Side-chain replacements in a minibinder against a PepSY-like protein

The target is a bacterial beta-lactamase-inhibitor-like PepSY-like domain-containing protein.

Target sequence: MKKILITATALFSTLLLCIGSNAQGTAVPSEVLSSFNAHFKNPQMSRWVAIHDSHVATFTMDGQNWRDAYFTNEGDFKGVGHYITFDQLPIGVQEKLNNDYNSYGIIELYQFDCTESGICFFATMRNEKNTLTLKLDDLGYVAYSKKDKIKQIKPTDALAATTKSKNQ

Starting minibinder sequence: MKSHAEKLEEAYKERKEEFKEFLKELLEEYLEQIEESDDPAEIFELTEQFFEILAEAYEEFRREMRLYERLLLMERMR

Every structure and binding outcome described here comes from computation rather than experiment.

1. The replacement of binder arginine 15 to isoleucine is classed as reducing predicted affinity. Arg15, in the first helix, rests against target Gln24, whereas isoleucine finds no lasting partner. The binder also shifts, losing the hydrogen bond from its His4 to target Asp53 and the salt bridge from its Arg70 to target Asp68, so the cost may be partly indirect. The starting design remains the parent.

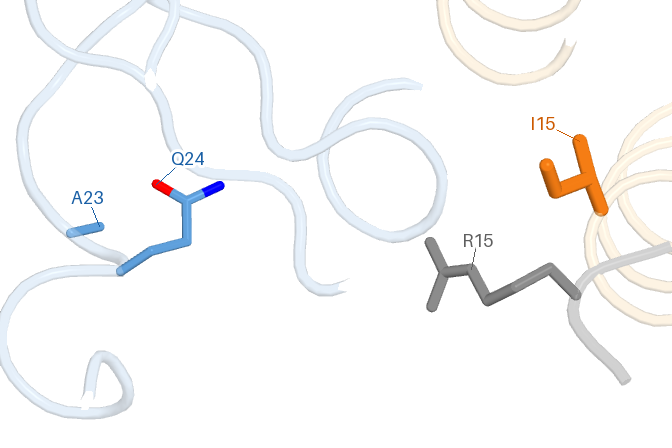
Arginine 15 to isoleucine near target Ala23 and Gln24, with the old side chain gray, the new one orange and target residues blue. The close-ups each come from a single predicted structure, whose polar contacts are dashed; some don't hold up in repeat predictions, and the text doesn't count them.

2. What histidine 4 to leucine, leucine 8 to phenylalanine and glutamate 18 to valine do together is reduce predicted binding. Val18 reaches target Ile19, but the binder moves, and its positions 4 and 8 let go of target Asp53 and His52. Leucine cannot reproduce the side-chain hydrogen bond of His4, which may contribute.

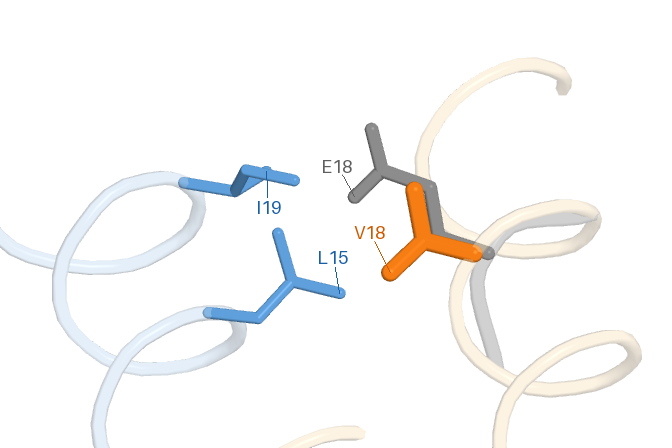
Glutamate 18 to valine near target Leu15 and Ile19, with the old binder laid onto the new pose.

3. Introduced into the parent, glutamate 69 to aspartate and leucine 73 to phenylalanine loosen modelled binding. Both lie in the second helix, where Asp69 gives up only a marginal contact. Phe73 still meets target Phe122, Thr133 and Tyr144, but the backbone hydrogen bonds from binder positions 73 and 76 to target Lys135 disappear. The bulkier ring may keep this segment from seating closely.

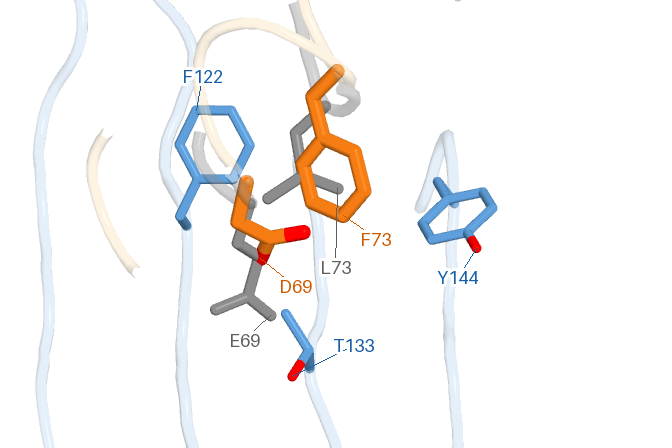
Leucine 73 to phenylalanine and glutamate 69 to aspartate, with target Phe122, Thr133 and Tyr144.

4. The variant with lysine 7 to histidine and leucine 67 to isoleucine is predicted to bind better and becomes the parent. His7 lies against target His52, as lysine did. Ile67 retains the hydrophobic patch of target Val49, Ile51 and Val56 but leaves target Tyr70, which binder Arg70 now contacts while releasing target Asp68 and Tyr83. Isoleucine's different branching may permit this rearrangement, although neither replacement is tested alone.

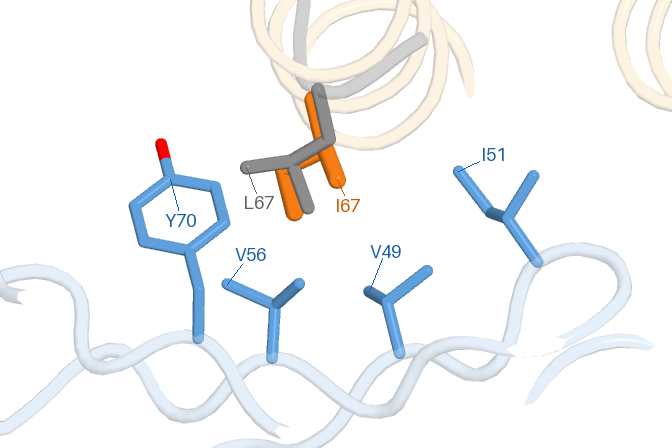
Leucine 67 to isoleucine beside target Val49, Ile51, Val56 and Tyr70.

5. The combination of glutamate 42 to tyrosine, leucine 71 to methionine and arginine 76 to aspartate is classed as lowering computed affinity. Position 42 only grazes the target in either form. Met71 keeps target Ile51 and Tyr70 but loses Ser54, and Asp76, in the binder's terminal loop, no longer reaches target Tyr144. Either loss of packing could matter.

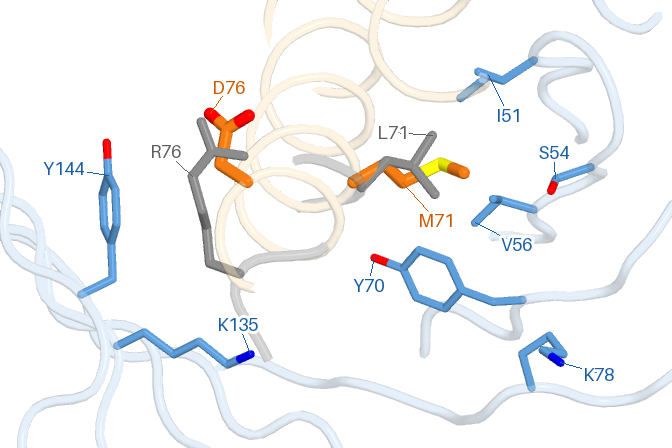
Leucine 71 to methionine and arginine 76 to aspartate, with target residues including Ile51, Ser54, Tyr70 and Tyr144.

6. The effect of leucine 8 to alanine, glutamine 49 to glutamate and glutamate 64 to glutamine is to weaken predicted binding. Binder positions 49 and 64 stay beside target Leu5 and Val49, respectively, but the small Ala8 loses target His52. Binder Arg70 also leaves target Tyr70, and binder Leu73 leaves target Thr133, losses that the new contacts elsewhere apparently fail to offset.

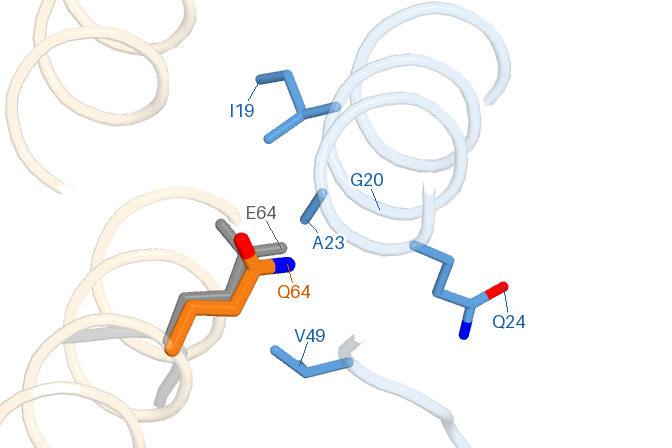
Glutamate 64 to glutamine, with target residues including Gly20, Gln24 and Val49.

7. Built into the parent, glutamate 42 to leucine, arginine 63 to aspartate and leucine 71 to valine greatly loosen modelled binding. Position 42 stays peripheral. Asp63 turns a like-charge approach to target Arg47 into a salt bridge, but surrenders arginine's packing there and its hydrogen bonds to the Arg47 backbone and target Thr58. The shorter Val71 loses target Ile51 and Ser54, and the binder moves. Charge complementarity seems insufficient to repay these losses.

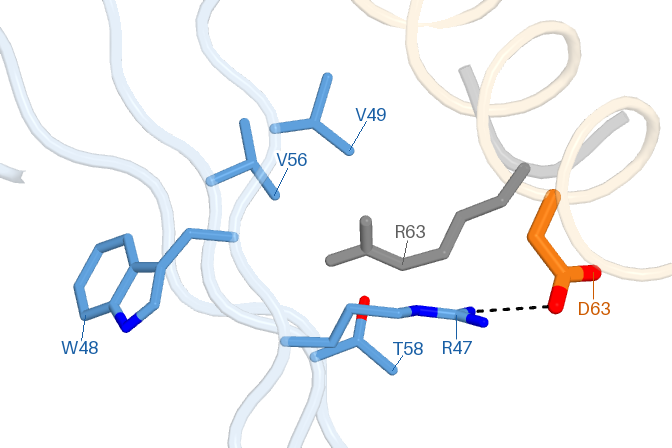
Arginine 63 to aspartate, with target residues including Arg47 and Thr58.

8. The variant with arginine 66 to histidine and leucine 71 to alanine is predicted to bind worse and is dropped. At binder position 66, a salt bridge to target Glu108 becomes a hydrogen bond. Ala71 merely brushes target Ile51, whereas leucine fits against Ile51, Ser54 and Tyr70. The binder repositions, and an underfilled site at 71 is a plausible contributor.

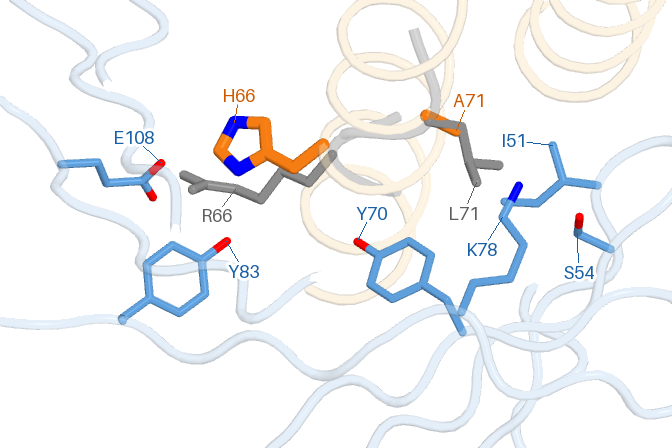
Leucine 71 to alanine and arginine 66 to histidine, with target residues including Ile51, Ser54, Tyr70 and Glu108.

9. The set of leucine 8 to valine, glutamate 25 to phenylalanine and arginine 63 to alanine is classed as sharply reducing predicted affinity. Val8 moves from target His52 to Ile51 and Phe25 finds target Ala8, but Ala63 retains nothing of arginine's hold on target Arg47 and Thr58. In the altered pose, binder Ile67, Arg70 and Leu71 all lose contacts, suggesting that gains along the first helix cannot compensate for disturbing the second.

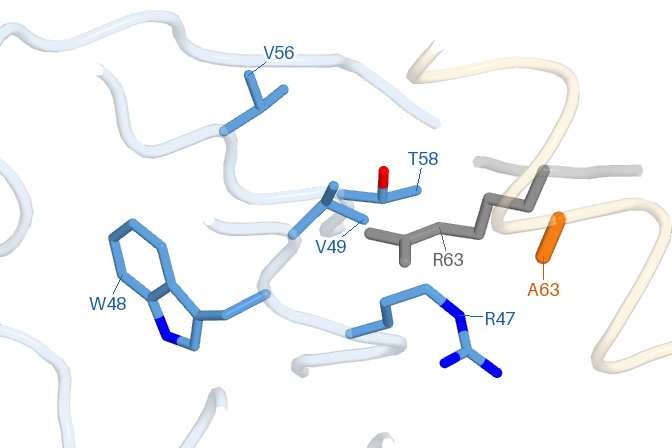
Arginine 63 to alanine, with target residues including Arg47, Val49 and Thr58.

10. What histidine 4 to leucine, methionine 74 to tryptophan and arginine 76 to phenylalanine do is reduce computed binding. Trp74 adds target Lys78 and Cys114 to methionine's partners, Tyr70 and Phe112. However, Leu4 trades the hydrogen bond to target Asp53 for contact with His52, Phe76 loses target Tyr144, and the binder shifts. A wider footprint at one position need not improve the whole interface.

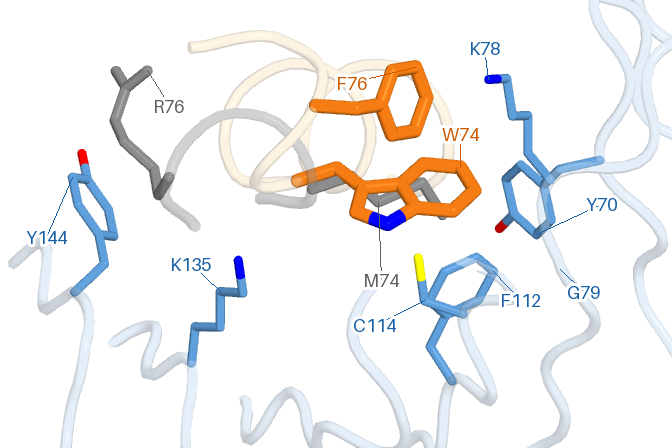
Methionine 74 to tryptophan and arginine 76 to phenylalanine, with target residues including Tyr70, Lys78, Phe112 and Tyr144.

11. Engineered into the parent, arginine 70 to histidine tightens predicted binding and is carried forward. Binder His70 gives up the salt bridge to target Glu108, but keeps target Tyr70, Tyr110 and Phe122, adds Tyr83, and forms a hydrogen bond to Tyr70. This lone replacement accounts for the gain, probably because a compact, polar ring suits the aromatic pocket better than a long, charged chain.

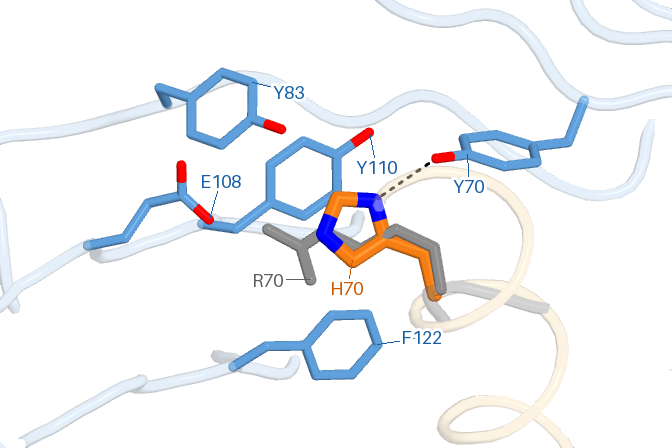
Arginine 70 to histidine among target Tyr70, Tyr83, Glu108, Tyr110 and Phe122.

12. The variant with glutamate 56 to alanine, arginine 63 to histidine and methionine 77 to glycine is predicted to bind better and becomes the parent. Ala56 loses target Phe12, and position 77 remains marginal. His63 lies against target Arg47 and Thr58 without arginine's hydrogen bonds; being largely neutral, it may ease repulsion while supplying packing that aspartate and alanine lack. As the binder resettles, its Met74 gains a backbone hydrogen bond to target Lys135 and its Arg66 leaves target Glu108. No single replacement can be credited.

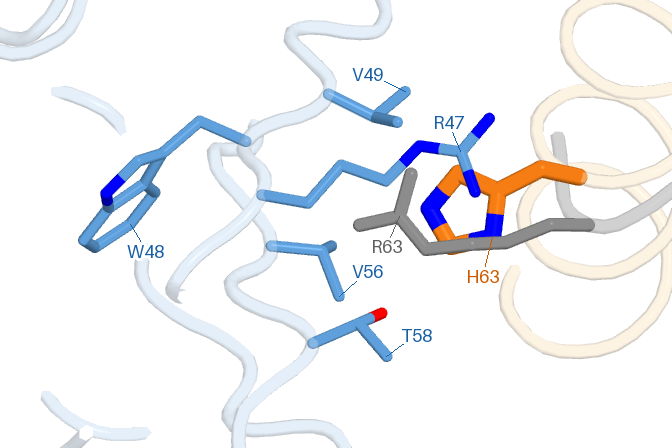
Arginine 63 to histidine, with target residues including Arg47 and Thr58.

13. The combination of glutamate 60 to aspartate, arginine 66 to leucine and leucine 71 to aspartate is classed as severely reducing predicted affinity. The complex cannot be modelled reliably, so the new contacts are unknown. In the parent, Glu60 forms a salt bridge with target Arg47, while Arg66 pairs with target Asp68 and hydrogen-bonds to Thr58 and Tyr83. Leucine cannot supply arginine's polar bonds, and Asp71 would put a charge against target Ile51 and Tyr70; both are likely liabilities.

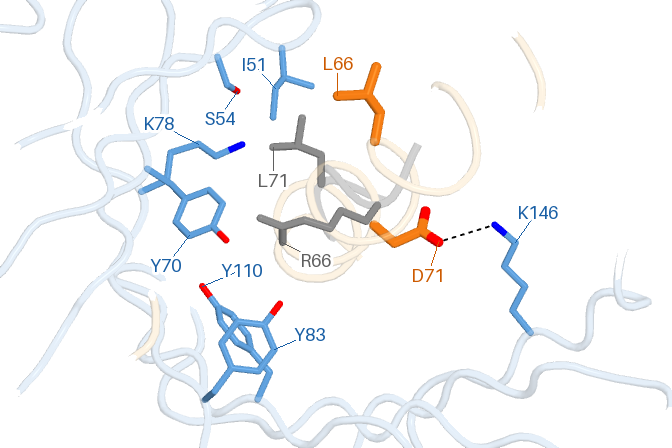
Leucine 71 to aspartate and arginine 66 to leucine, with target residues including Ile51, Ser54, Tyr70 and Tyr83.

14. The effect of glutamate 18 to histidine, leucine 23 to methionine and glutamate 36 to asparagine is to leave predicted binding about where it was, and the parent stands. None of these first-helix positions engages the target consistently before or after, which probably explains their tolerance.

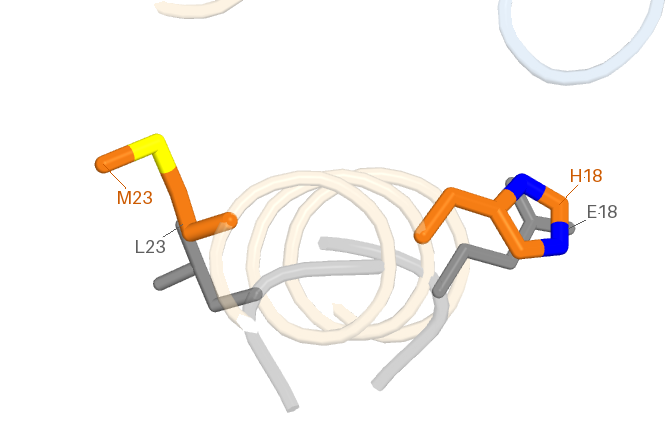
Glutamate 18 to histidine and leucine 23 to methionine, with no target residue near enough to draw.

15. Introduced into the parent, leucine 23 to methionine and glutamate 45 to aspartate roughly preserve modelled binding and are not retained. Neither position has a stable target partner in either form. The pose changes and binder Arg66 regains its salt bridge to target Glu108, without evident benefit.

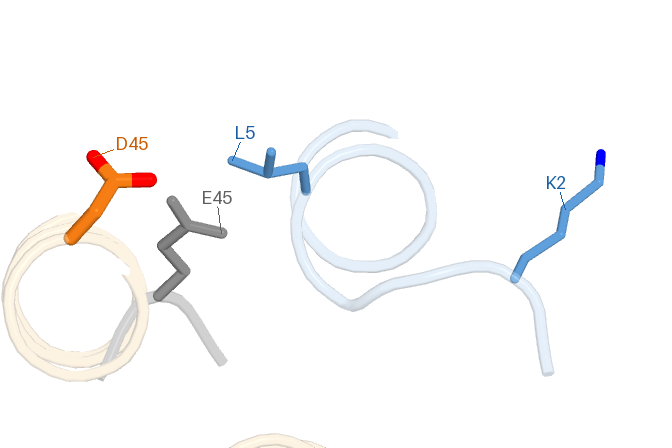
Glutamate 45 to aspartate near target Lys2 and Leu5.

16. The phenylalanine 22 to glycine variant shows no clear gain or loss in predicted binding, so the parent stays. Binder Phe22 has no persistent target contact, and glycine only skims target Leu11. Although glycine generally destabilizes helices and the binder shifts, the ring appears dispensable to this interface.

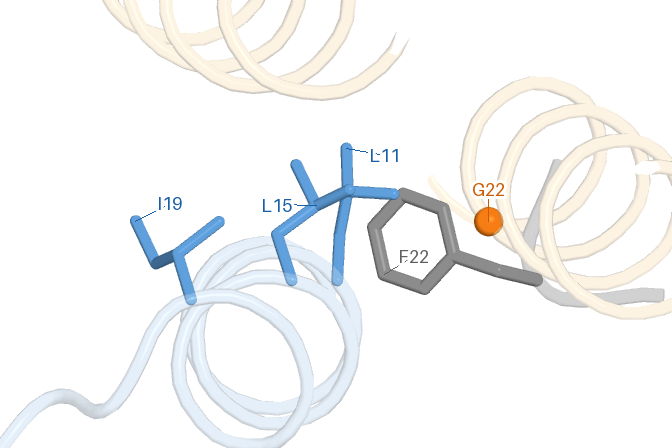
Phenylalanine 22 to glycine near target Leu11, Leu15 and Ile19.

17. The replacement of glutamate 64 to histidine is classed as about neutral for predicted affinity and is not kept. His64 maintains the contact with target Val49 and adds Ile51, while binder Glu59 gains a salt bridge to target Arg47. The contacts do not explain why these additions bring no advantage.

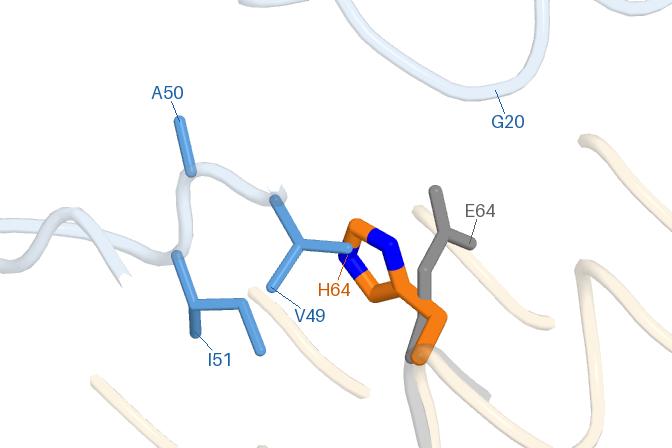
Glutamate 64 to histidine beside target Gly20, Val49, Ala50 and Ile51.

The best design overall is that of step 12, which accumulates His7, Ala56, His63, Ile67, His70 and Gly77. It is predicted to bind far better than the starting design, and its interface is modelled with confidence.

Final minibinder sequence: MKSHAEHLEEAYKERKEEFKEFLKELLEEYLEQIEESDDPAEIFELTEQFFEILAAAYEEFRHEMRIYEHLLLMERGR

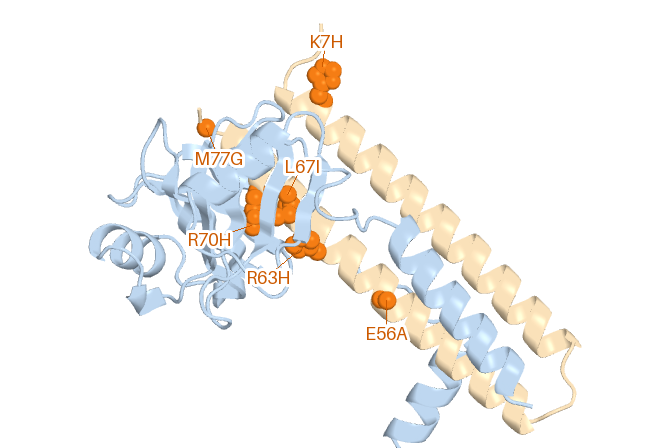
The final complex, with the target pale blue, the binder pale orange and side chains that differ from the start as orange spheres.

Against this target, the predictions favor an interface carried by the end of the binder's second helix. The clearest preference is for histidine at binder position 70, hydrogen-bonded within the target's aromatic pocket. Other preferences there rest on grouped replacements and are less certain. They include medium-sized aliphatic side chains: Ile67 on target Val49, Ile51 and Val56; Leu71 on target Ile51, Ser54 and Tyr70; and Leu73 on target Phe122, Thr133 and Tyr144. Binder Met74 covers target Tyr70 and Phe112, and position 63 appears to suit a largely neutral side chain big enough to reach target Arg47 and Thr58.

Around this core, the favored design pairs its Glu60 with target Arg47 and its Arg66 with target Asp68, lays its Arg76 against target Tyr144, and makes backbone hydrogen bonds from positions 73, 74 and 76 to target Lys135. On the first helix, His4 and His7 hold target Asp53 and His52.

The predictions disfavor combinations that shrink, charge or otherwise replace binder Leu71, enlarge positions 73 or 74 to aromatic residues, strip the packing from position 63, or replace His4, Leu8, Arg66 or Arg76. Isoleucine at position 15 is unfavorable by itself in the starting design, and steps confined to positions without lasting target contacts offer no predicted gain.